# Side-chain substitutions in an antibody Fv against RsfS

RsfS is the bacterial ribosomal silencing factor, which keeps the large and small ribosomal subunits from joining. The site considered here spans a beta sheet and its neighbouring loops and helices, mixing acidic side chains with aromatic and aliphatic ones.

Target sequence: MSIATSPVMPTTTPKLPSSLERAIACARTASQNKATDILVLDLTKITVIFDYFVISTGTSRRQIHAIAEDTDATMRSLGDHRDSIEGYEASKWILQDYGDVLVHVFDPETRDYYKLEELWADAPRIDWQNA

Starting Fv: VH: QVQLVQSGAEVKKPGASVKVSCKASGYDFLHYRINWVRQAPRQGLEWMGMINLFLDTTRYAQKFKDRVTMTRDTSTSTVYMELSSLRSEDTAVYYCARSRGNVPGNYAFAYWGQGTLVTVSS VL: DIVMTQTPLSLSVTPGQPASISCRSSESSRRPKRNNLLYWYLHKPGQPPQLLIYLVSNLYSGVPDRFSGSGSGTDFTLKISRVEAEDVGVYYCMQIRNYLATFGGGTKVEIK

Modelled complex:
């Protein structure tokens, strides 16, 4: 519902949801695009730089692009903006940086090779499905 | 055990290009980034850019973006920095340095090559 | 572009006395936690730079505990509680924003 009854440019932004809420929204977006092996890692007790990693796997370039694009649309709808993106063209590992939430979309071979979640094995995993 | 070994000193004329290599050993080459930093005589350290070795993506400092290219050769675990349209101001020692941005503290440049002197003179 | 300003430009210190070096960034990140991507290096002649402090205040492995880092926002400080002869060199702060690094101008530390 992008159409308002008034002649308005978007002049208000909702308060930014918490980093946890935004991370969960990203995980749900990945799930809606049929991503697999979706993890939300809680880094808030491990580092002062990031709050959450959202990690997922897609099986084709088209699916991986859709996950990344829909993630960005989700975050924009929540009032957030992407600081940077890496790896979009090759789509082996896309990193979308939203500051306190980092979204990682892998193909299966790259997920298994890099094992990002093992580098952060001490990070608690958020139960994003039941939140 | 982590080593970054750079190519030897170079002397170039203005307008030429130079390509400095940085050969990595002792670690999983693709899991890291390589940064290039230079120091001209009587000047401070100056970051030029970096390459993400797994993604094969680059970020360059604005000052160098039109003249610098960073590439990798995964078969030899080597990174290259090429600086074109050289001027006398480009005379400097050029360093490669390793970083890894997804592990706490590893954004830091903890491991450095030995440096490569590039002299640009007419 | 971010400018990292260090003061003083140089410091002449009696051995055993403290030293303090300031680093200021020209602007804060719109992501305040990213201001903490702040690092300190020592560059001695004839050697590559060496890492001292990462993420504002964390001492890198093997660095003596007479070094400490502090600060927040745009203002950061490196302290040496008791300067020793091996501490001579040029000290640099570095900040990372959007994977772009910027060094400060450097502070030369000498023994008088």
């Amino acid at each position: 519902m992008s159409i308002a009854t008034s002649p308005v440019m978007p002049t208000t932004t909702p308060k930014l949801p918490s980093s946890l809420e935004r991370a969960i929204a990203c995980a749900r977006t990945a799930s809606q695009n049929k991503a697999t092996d979706i993890l939300v890692l809680d880094l808030t007790k491990i580092t002062v730089i990031f709050d959450y990693f959202v990690i997922s796997t897609g099986t084709s370039r088209r699916q991986i692009h859709a996950i990344a694009e829909d993630t960005d649309a989700t975050m924009r709808s929540l009032g957030d903006h992407r600081d940077s993106i890496e790896g979009y063209e090759a789509s082996k590992w896309i990193l979308q940086d939203y500051g306190d939430v980092l979204v990682h979309v892998f193909d299966p071979e790259t997920r298994d090779y890099y094992k990002l979640e093992e580098l952060w094995a001490d990070a608690p995993r958020i139960d994003w499905q039941n939140a | 055990q982590v080593q970054l070994v750079q190519s030897g000193a170079e002397v170039k004329k203005p307008g030429a290009s130079v390509k400095v290599s940085c050969k990595a050993s002792g670690y999983d080459f693709l899991h890291y980034r390589i940064n290039w930093v230079r120091q001209a005589p009587r000047q401070g350290l100056e970051w030029m850019g970096m390459i993400n070795l797994f993604l094969d993506t680059t970020r360059y400092a604005q000052k160098f973006k039109d003249r610098v290219t960073m590439t990798r050769d995964t078969s030899t675990s080597t990174v290259y920095m090429e600086l074109s349209s050289l001027r006398s101001e480009d005379t400097a020692v050029y360093y490669c340095a390793r970083s890894r941005g997804n592990v706490p503290g590893n954004y830091a440049f903890a491991y450095w090559g030995q440096g490569t002197l590039v002299t640009v003179s007419s | 572009d971010i400018v990292m300003t260090q003061t003083p430009l140089s410091l002449s210190v009696t051995p055993g006395q403290p030293a303090s070096i300031s680093c200021r960034s020209s602007e804060s990140s719109r992501r305040p936690k990213r201001n903490n991507l702040l690092y300190w290096y020592l560059h001695k002649p004839g050697q590559p730079p060496q890492l001292l402090i990462y993420l504002v205040s964390n001492l890198y492995s093997g660095v003596p505990d007479r070094f400490s880092g502090s600060g927040s926002g745009t203002d950061f400080t490196l302290k040496i509680s008791r300067v020793e002869a091996e501490d001579v060199g040029v000290y640099y702060c570095m900040q990372i924003r959007n994977y772009l690094a910027t060094f400060g101008g450097g502070t030369k530390v000498e023994i008088k």

Binder residues are marked heavy or light, unmarked residues belong to RsfS, and numbering is sequential along each chain. All structures and outcomes here are predictions rather than measurements, and real binding may differ. Each candidate is built on, and compared with, the best design so far, called the incumbent.

## Heavy G101S and light R31D

Heavy G101S with light R31D scores far below the starting design, which remains the incumbent. In CDR-L1, light R31 forms salt bridges with target D80 and D83 and hydrogen bonds to the backbone of H81 and Y98. Aspartate trades all this for a backbone hydrogen bond at D100, while heavy S101 only grazes W93 and Y114. Reversing the charge beside an acidic patch is the likelier cause.

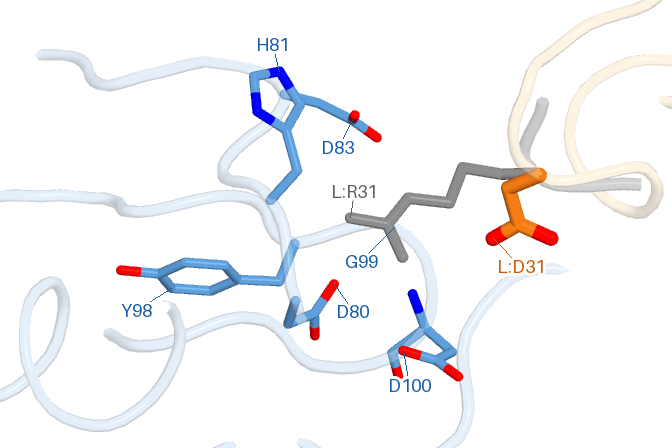
Light R31D near D80, H81, D83 and D100, with the old side chain gray, the new one orange and target residues blue. In every panel, a dashed line is a polar contact in that particular model; the text goes by what most predictions agree on, which may be fewer bonds.

## Heavy R59T and light R34H

Heavy R59T with light R34H is strongly disfavored by the calculation. Light R34 lies against target I49 and pairs with D97. Histidine, shorter and mostly neutral, keeps only the contacts with G99, and light Y99 also loses its hydrogen bond to D97. Heavy R59 has little contact to give up, so the loss probably centres on D97.

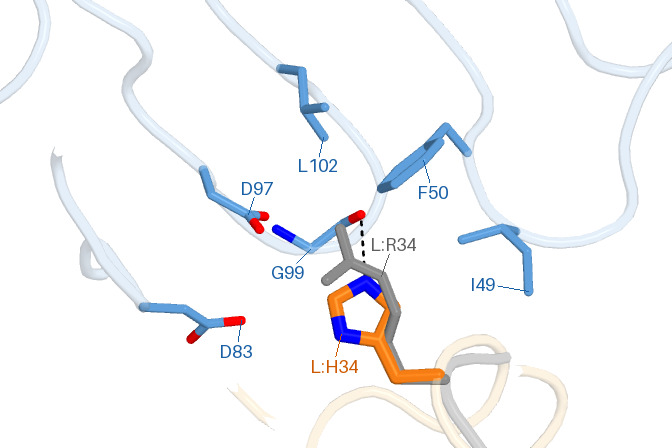
Light R34H beside target I49, D97 and G99.

## Heavy H31F and light K33H

Heavy H31F with light K33H gives a poorer predicted binder. Heavy F31 rests on target Y113 and Y114 as histidine does, adding a backbone hydrogen bond to Y114. Light H33 exchanges a salt bridge with D51 for packing against I49. That may be a poor exchange, though the two substitutions cannot be separated.

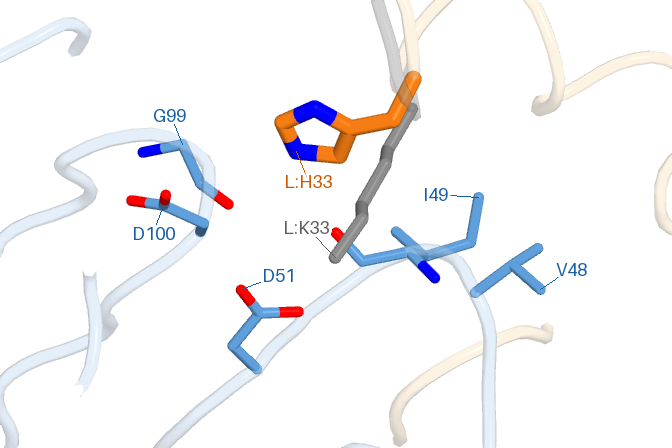
Light K33H near target I49 and D51.

## Heavy F54Q and light L55V

Heavy F54Q with light L55V is far inferior by the score. In the incumbent, heavy F54 sits against target T110 and Y113, and light L55 against I49. The candidate cannot be placed reliably on RsfS, so lost hydrophobic packing is only a plausible explanation.

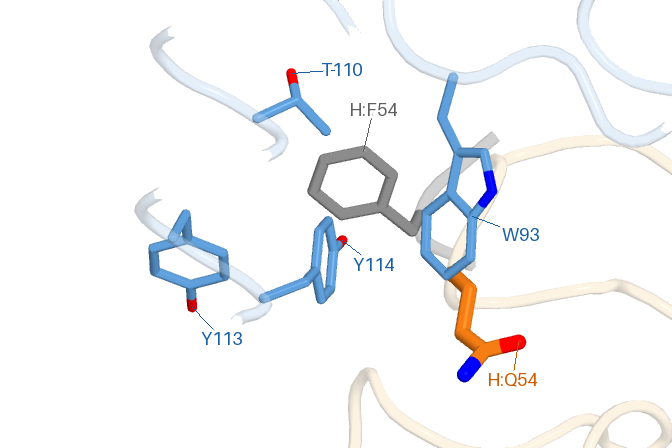
Heavy F54Q with target W93, T110, Y113 and Y114.

## Heavy H31F and heavy L53P

Heavy H31F with heavy L53P is predicted to strengthen binding, and both are carried forward. Phenylalanine again takes over histidine's packing against target Y113 and Y114, while heavy position 53 makes no lasting contact either way. Nearby, heavy T57 meets E86 and heavy L55 leaves W93. Proline may be reshaping CDR-H2, but its share of the gain is unknown.

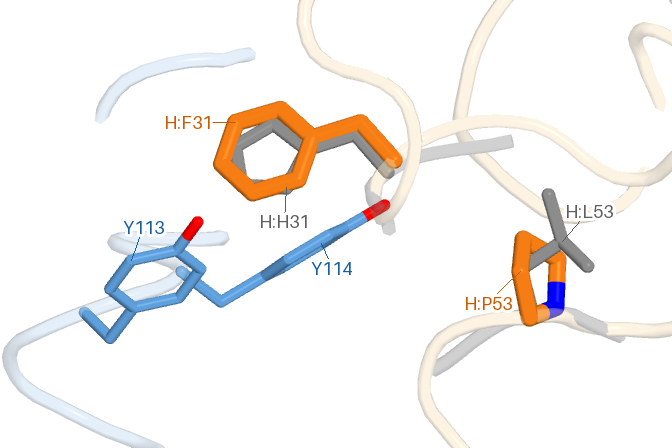
Heavy H31F and heavy L53P with target Y113 and Y114.

## Heavy F31S and light L37M

Heavy F31S with light L37M scores about level with the incumbent, which stays. Serine gives up the aromatic packing and merely brushes target Y114. Methionine covers I49 as leucine does, and light K33 gains contact with V48. Either the ring at heavy 31 matters little or the light chain compensates.

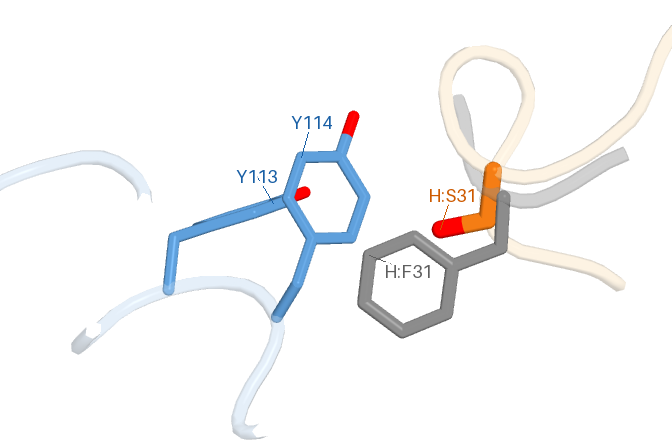
Heavy F31S beside target Y113 and Y114.

## Heavy N102E and heavy V103I

Heavy N102E with heavy V103I is superior by the score and becomes the incumbent. Both original CDR-H3 residues only skim the target. Heavy E102 now lies against W93, Y114, L116 and L119 and hydrogen bonds to Y114 and W120, while heavy I103 meets F50 and W120. Glutamate's extra reach may suit these aromatics, which offer both nonpolar surface and hydrogen bond donors, and isoleucine adds hydrophobic bulk.

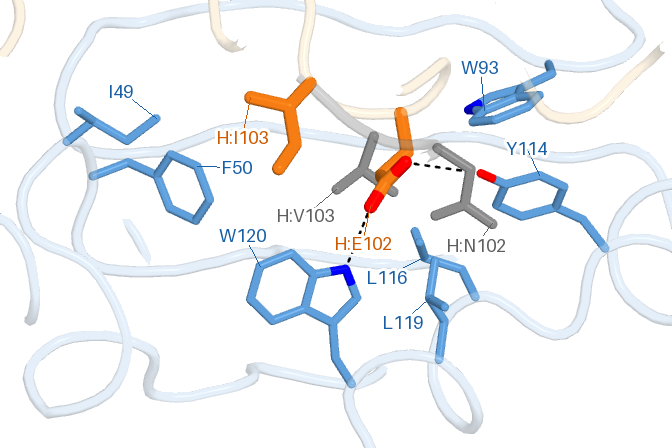
Heavy N102E and heavy V103I among target F50, W93, Y114 and W120, with the old binder overlaid on the new pose.

## Heavy D28T and heavy E102F

Heavy D28T with heavy E102F is predicted to weaken binding greatly. Threonine loses the aspartate's hydrogen bond to target Y113. Phenylalanine retains only W93 among the glutamate's partners, and heavy I103 leaves F50. An added ring apparently cannot make up for the lost polar contacts, even on this aromatic surface.

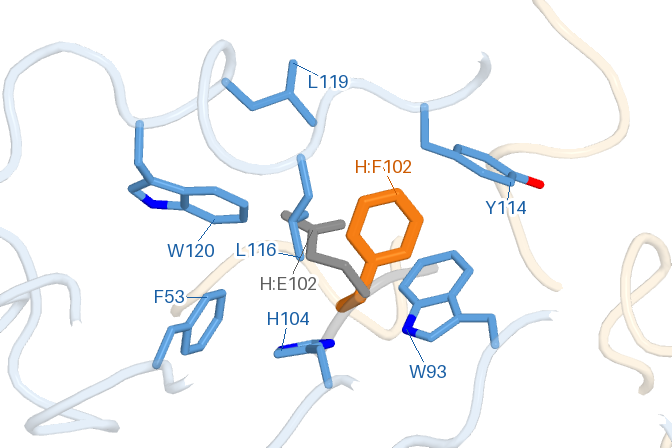
Heavy E102F among target W93, Y114, L119 and W120.

## Heavy E102S and heavy P104G

The calculation disfavors heavy E102S with heavy P104G. Serine makes only glancing contacts in place of the glutamate's network, and glycine gives up proline's packing against target L95 and D97. Smaller side chains and a more flexible backbone probably leave CDR-H3 less well seated.

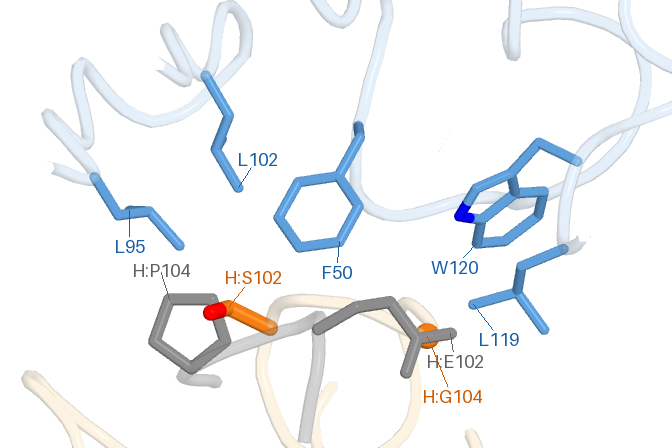
Heavy E102S and heavy P104G near target F50, L95 and W120, with the old binder overlaid on the new pose.

## Heavy E102I and light R31H

Heavy E102I with light R31H scores below the incumbent. Isoleucine, like phenylalanine, keeps only target W93. Light H31 hydrogen bonds to D83 and the Y98 backbone but lacks arginine's salt bridges. Both sites lose polar interactions, so either could be responsible.

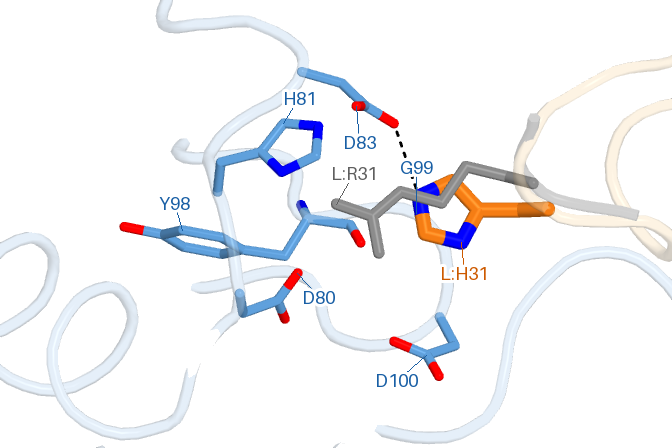
Light R31H near target D80, D83 and Y98.

## Light R30H and light K33N

Light R30H with light K33N leaves predicted binding essentially unchanged and is not retained. Neither new side chain holds a contact, so the salt bridges from these positions to target D83 and D51 disappear. They may be dispensable, or offset by new heavy-chain contacts with E86, Y114 and W120. Losing the D51 bridge is therefore an incomplete explanation for the earlier light K33H candidate.

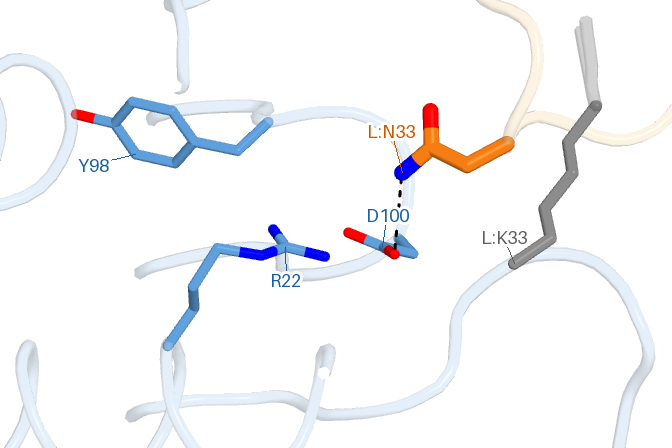
Light K33N with target R22, Y98 and D100, the old binder overlaid on the new pose.

## Heavy R100L and light R30H

Heavy R100L with light R30H is favored by the calculation and becomes the incumbent. Light H30 replaces the salt bridge to target D83 with a hydrogen bond and lets go of H81. Heavy R100 only brushes L119 and W120, and leucine has no persistent partner. These direct contacts do not explain the gain. It may be indirect: heavy F31 reaches L119, heavy N52 bonds to E86 and heavy F54 meets Y113, although other contacts lapse, including that of heavy E102 with W93.

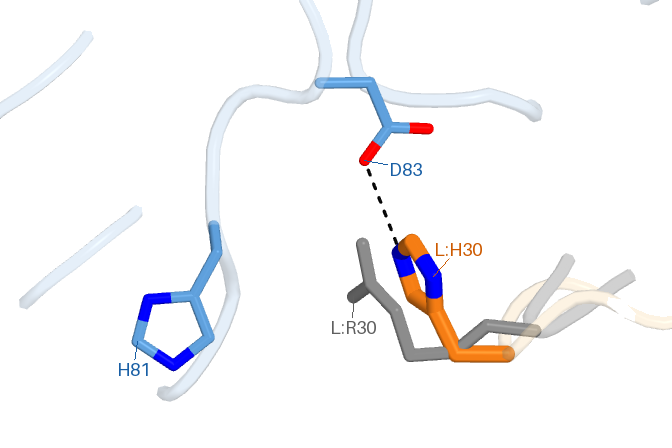
Light R30H beside target H81 and D83.

## Heavy L55K and heavy Y107F

Heavy L55K with heavy Y107F makes a much poorer predicted binder. Lysine keeps leucine's packing against target E86 and W93 and adds a salt bridge to E86, while heavy 107 loses only a faint contact with F50. The contacts do not account for so large a drop. Partial burial of the lysine's charge or loss of the tyrosine hydroxyl could contribute.

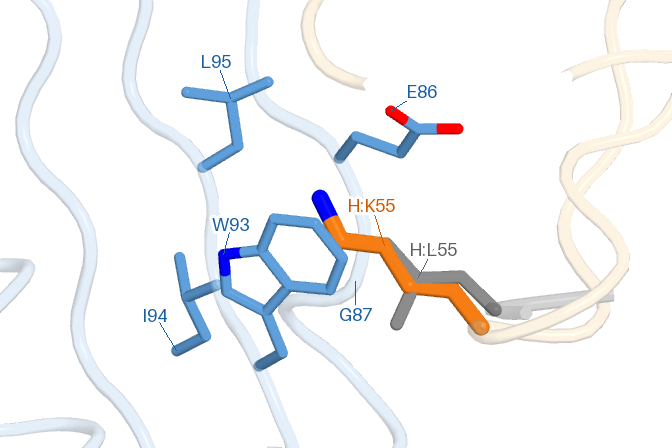
Heavy L55K near target E86, G87 and W93.

## Heavy F54L and light Y99K

Heavy F54L with light Y99K roughly ties the incumbent, which is kept. Leucine loses target T110 but preserves packing against W93, Y113 and Y114. Lysine turns the tyrosine's hydrogen bond with D97 into a salt bridge and hydrogen bonds to S84. Each seems to fill its predecessor's role.

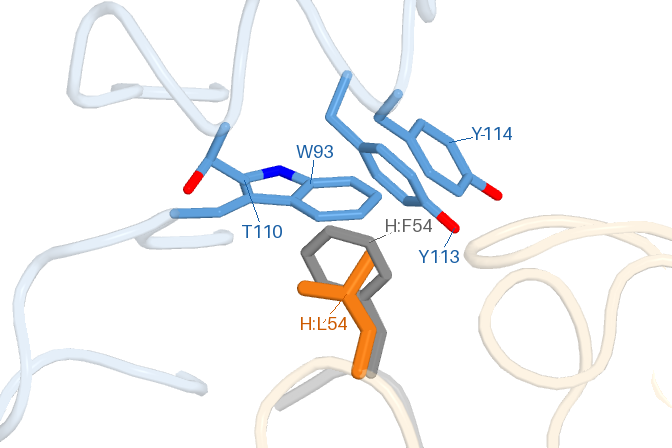
Heavy F54L among target W93, T110, Y113 and Y114.

## Heavy F54S and light R31V

Heavy F54S with light R31V scores far below the incumbent. Serine scarcely reaches the aromatic cluster that phenylalanine packs into, and valine loses arginine's salt bridges and backbone hydrogen bonds around target D80, D83 and Y98. Both losses probably matter.

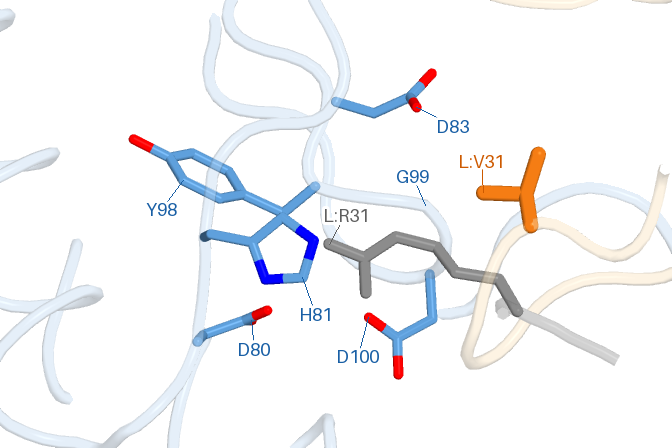
Light R31V near target D80, D83, Y98 and G99.

## The resulting design

The best design carries heavy H31F, L53P, R100L, N102E and V103I, together with light R30H. It scores far above the start, and its interface is predicted with confidence.

Final Fv: VH: QVQLVQSGAEVKKPGASVKVSCKASGYDFLFYRINWVRQAPRQGLEWMGMINPFLDTTRYAQKFKDRVTMTRDTSTSTVYMELSSLRSEDTAVYYCARSLGEIPGNYAFAYWGQGTLVTVSS VL: DIVMTQTPLSLSVTPGQPASISCRSSESSHRPKRNNLLYWYLHKPGQPPQLLIYLVSNLYSGVPDRFSGSGSGTDFTLKISRVEAEDVGVYYCMQIRNYLATFGGGTKVEIK

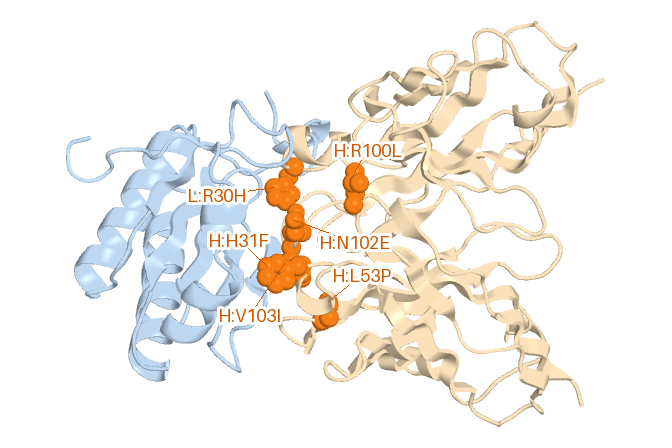
The final complex, with RsfS pale blue, the Fv pale orange and side chains that differ from the start as orange spheres.

## What RsfS wants from a binder

Substitutions come in pairs here, so preferences at single positions are inferences. On the acidic side, the predictions favor arginine at light 31, reaching target D80 and D83, and at light 34, reaching D97. Light 99 also engages D97 and accepts tyrosine or lysine, while light 30 and 33 can do without their charges in some combinations.

Against target W93, Y113 and Y114, they favor a sizeable hydrophobe at heavy 54, either phenylalanine or leucine, with leucine beside it at heavy 55. Heavy 31 appears more tolerant. Heavy R33, N52 and T57 supply polar partners for target E86, though none is varied. In CDR-H3, the favored arrangement is glutamate, isoleucine and proline at heavy 102 to 104, covering target L119, W93 and the sheet around L95.

The predictions argue against shortening or reversing the charge of light R31, replacing light R34 with histidine, making heavy 54 polar, or exchanging heavy E102 for a hydrophobic or very small residue. They also caution against trusting an added salt bridge alone, since the candidate with heavy K55 gains one and still scores far lower.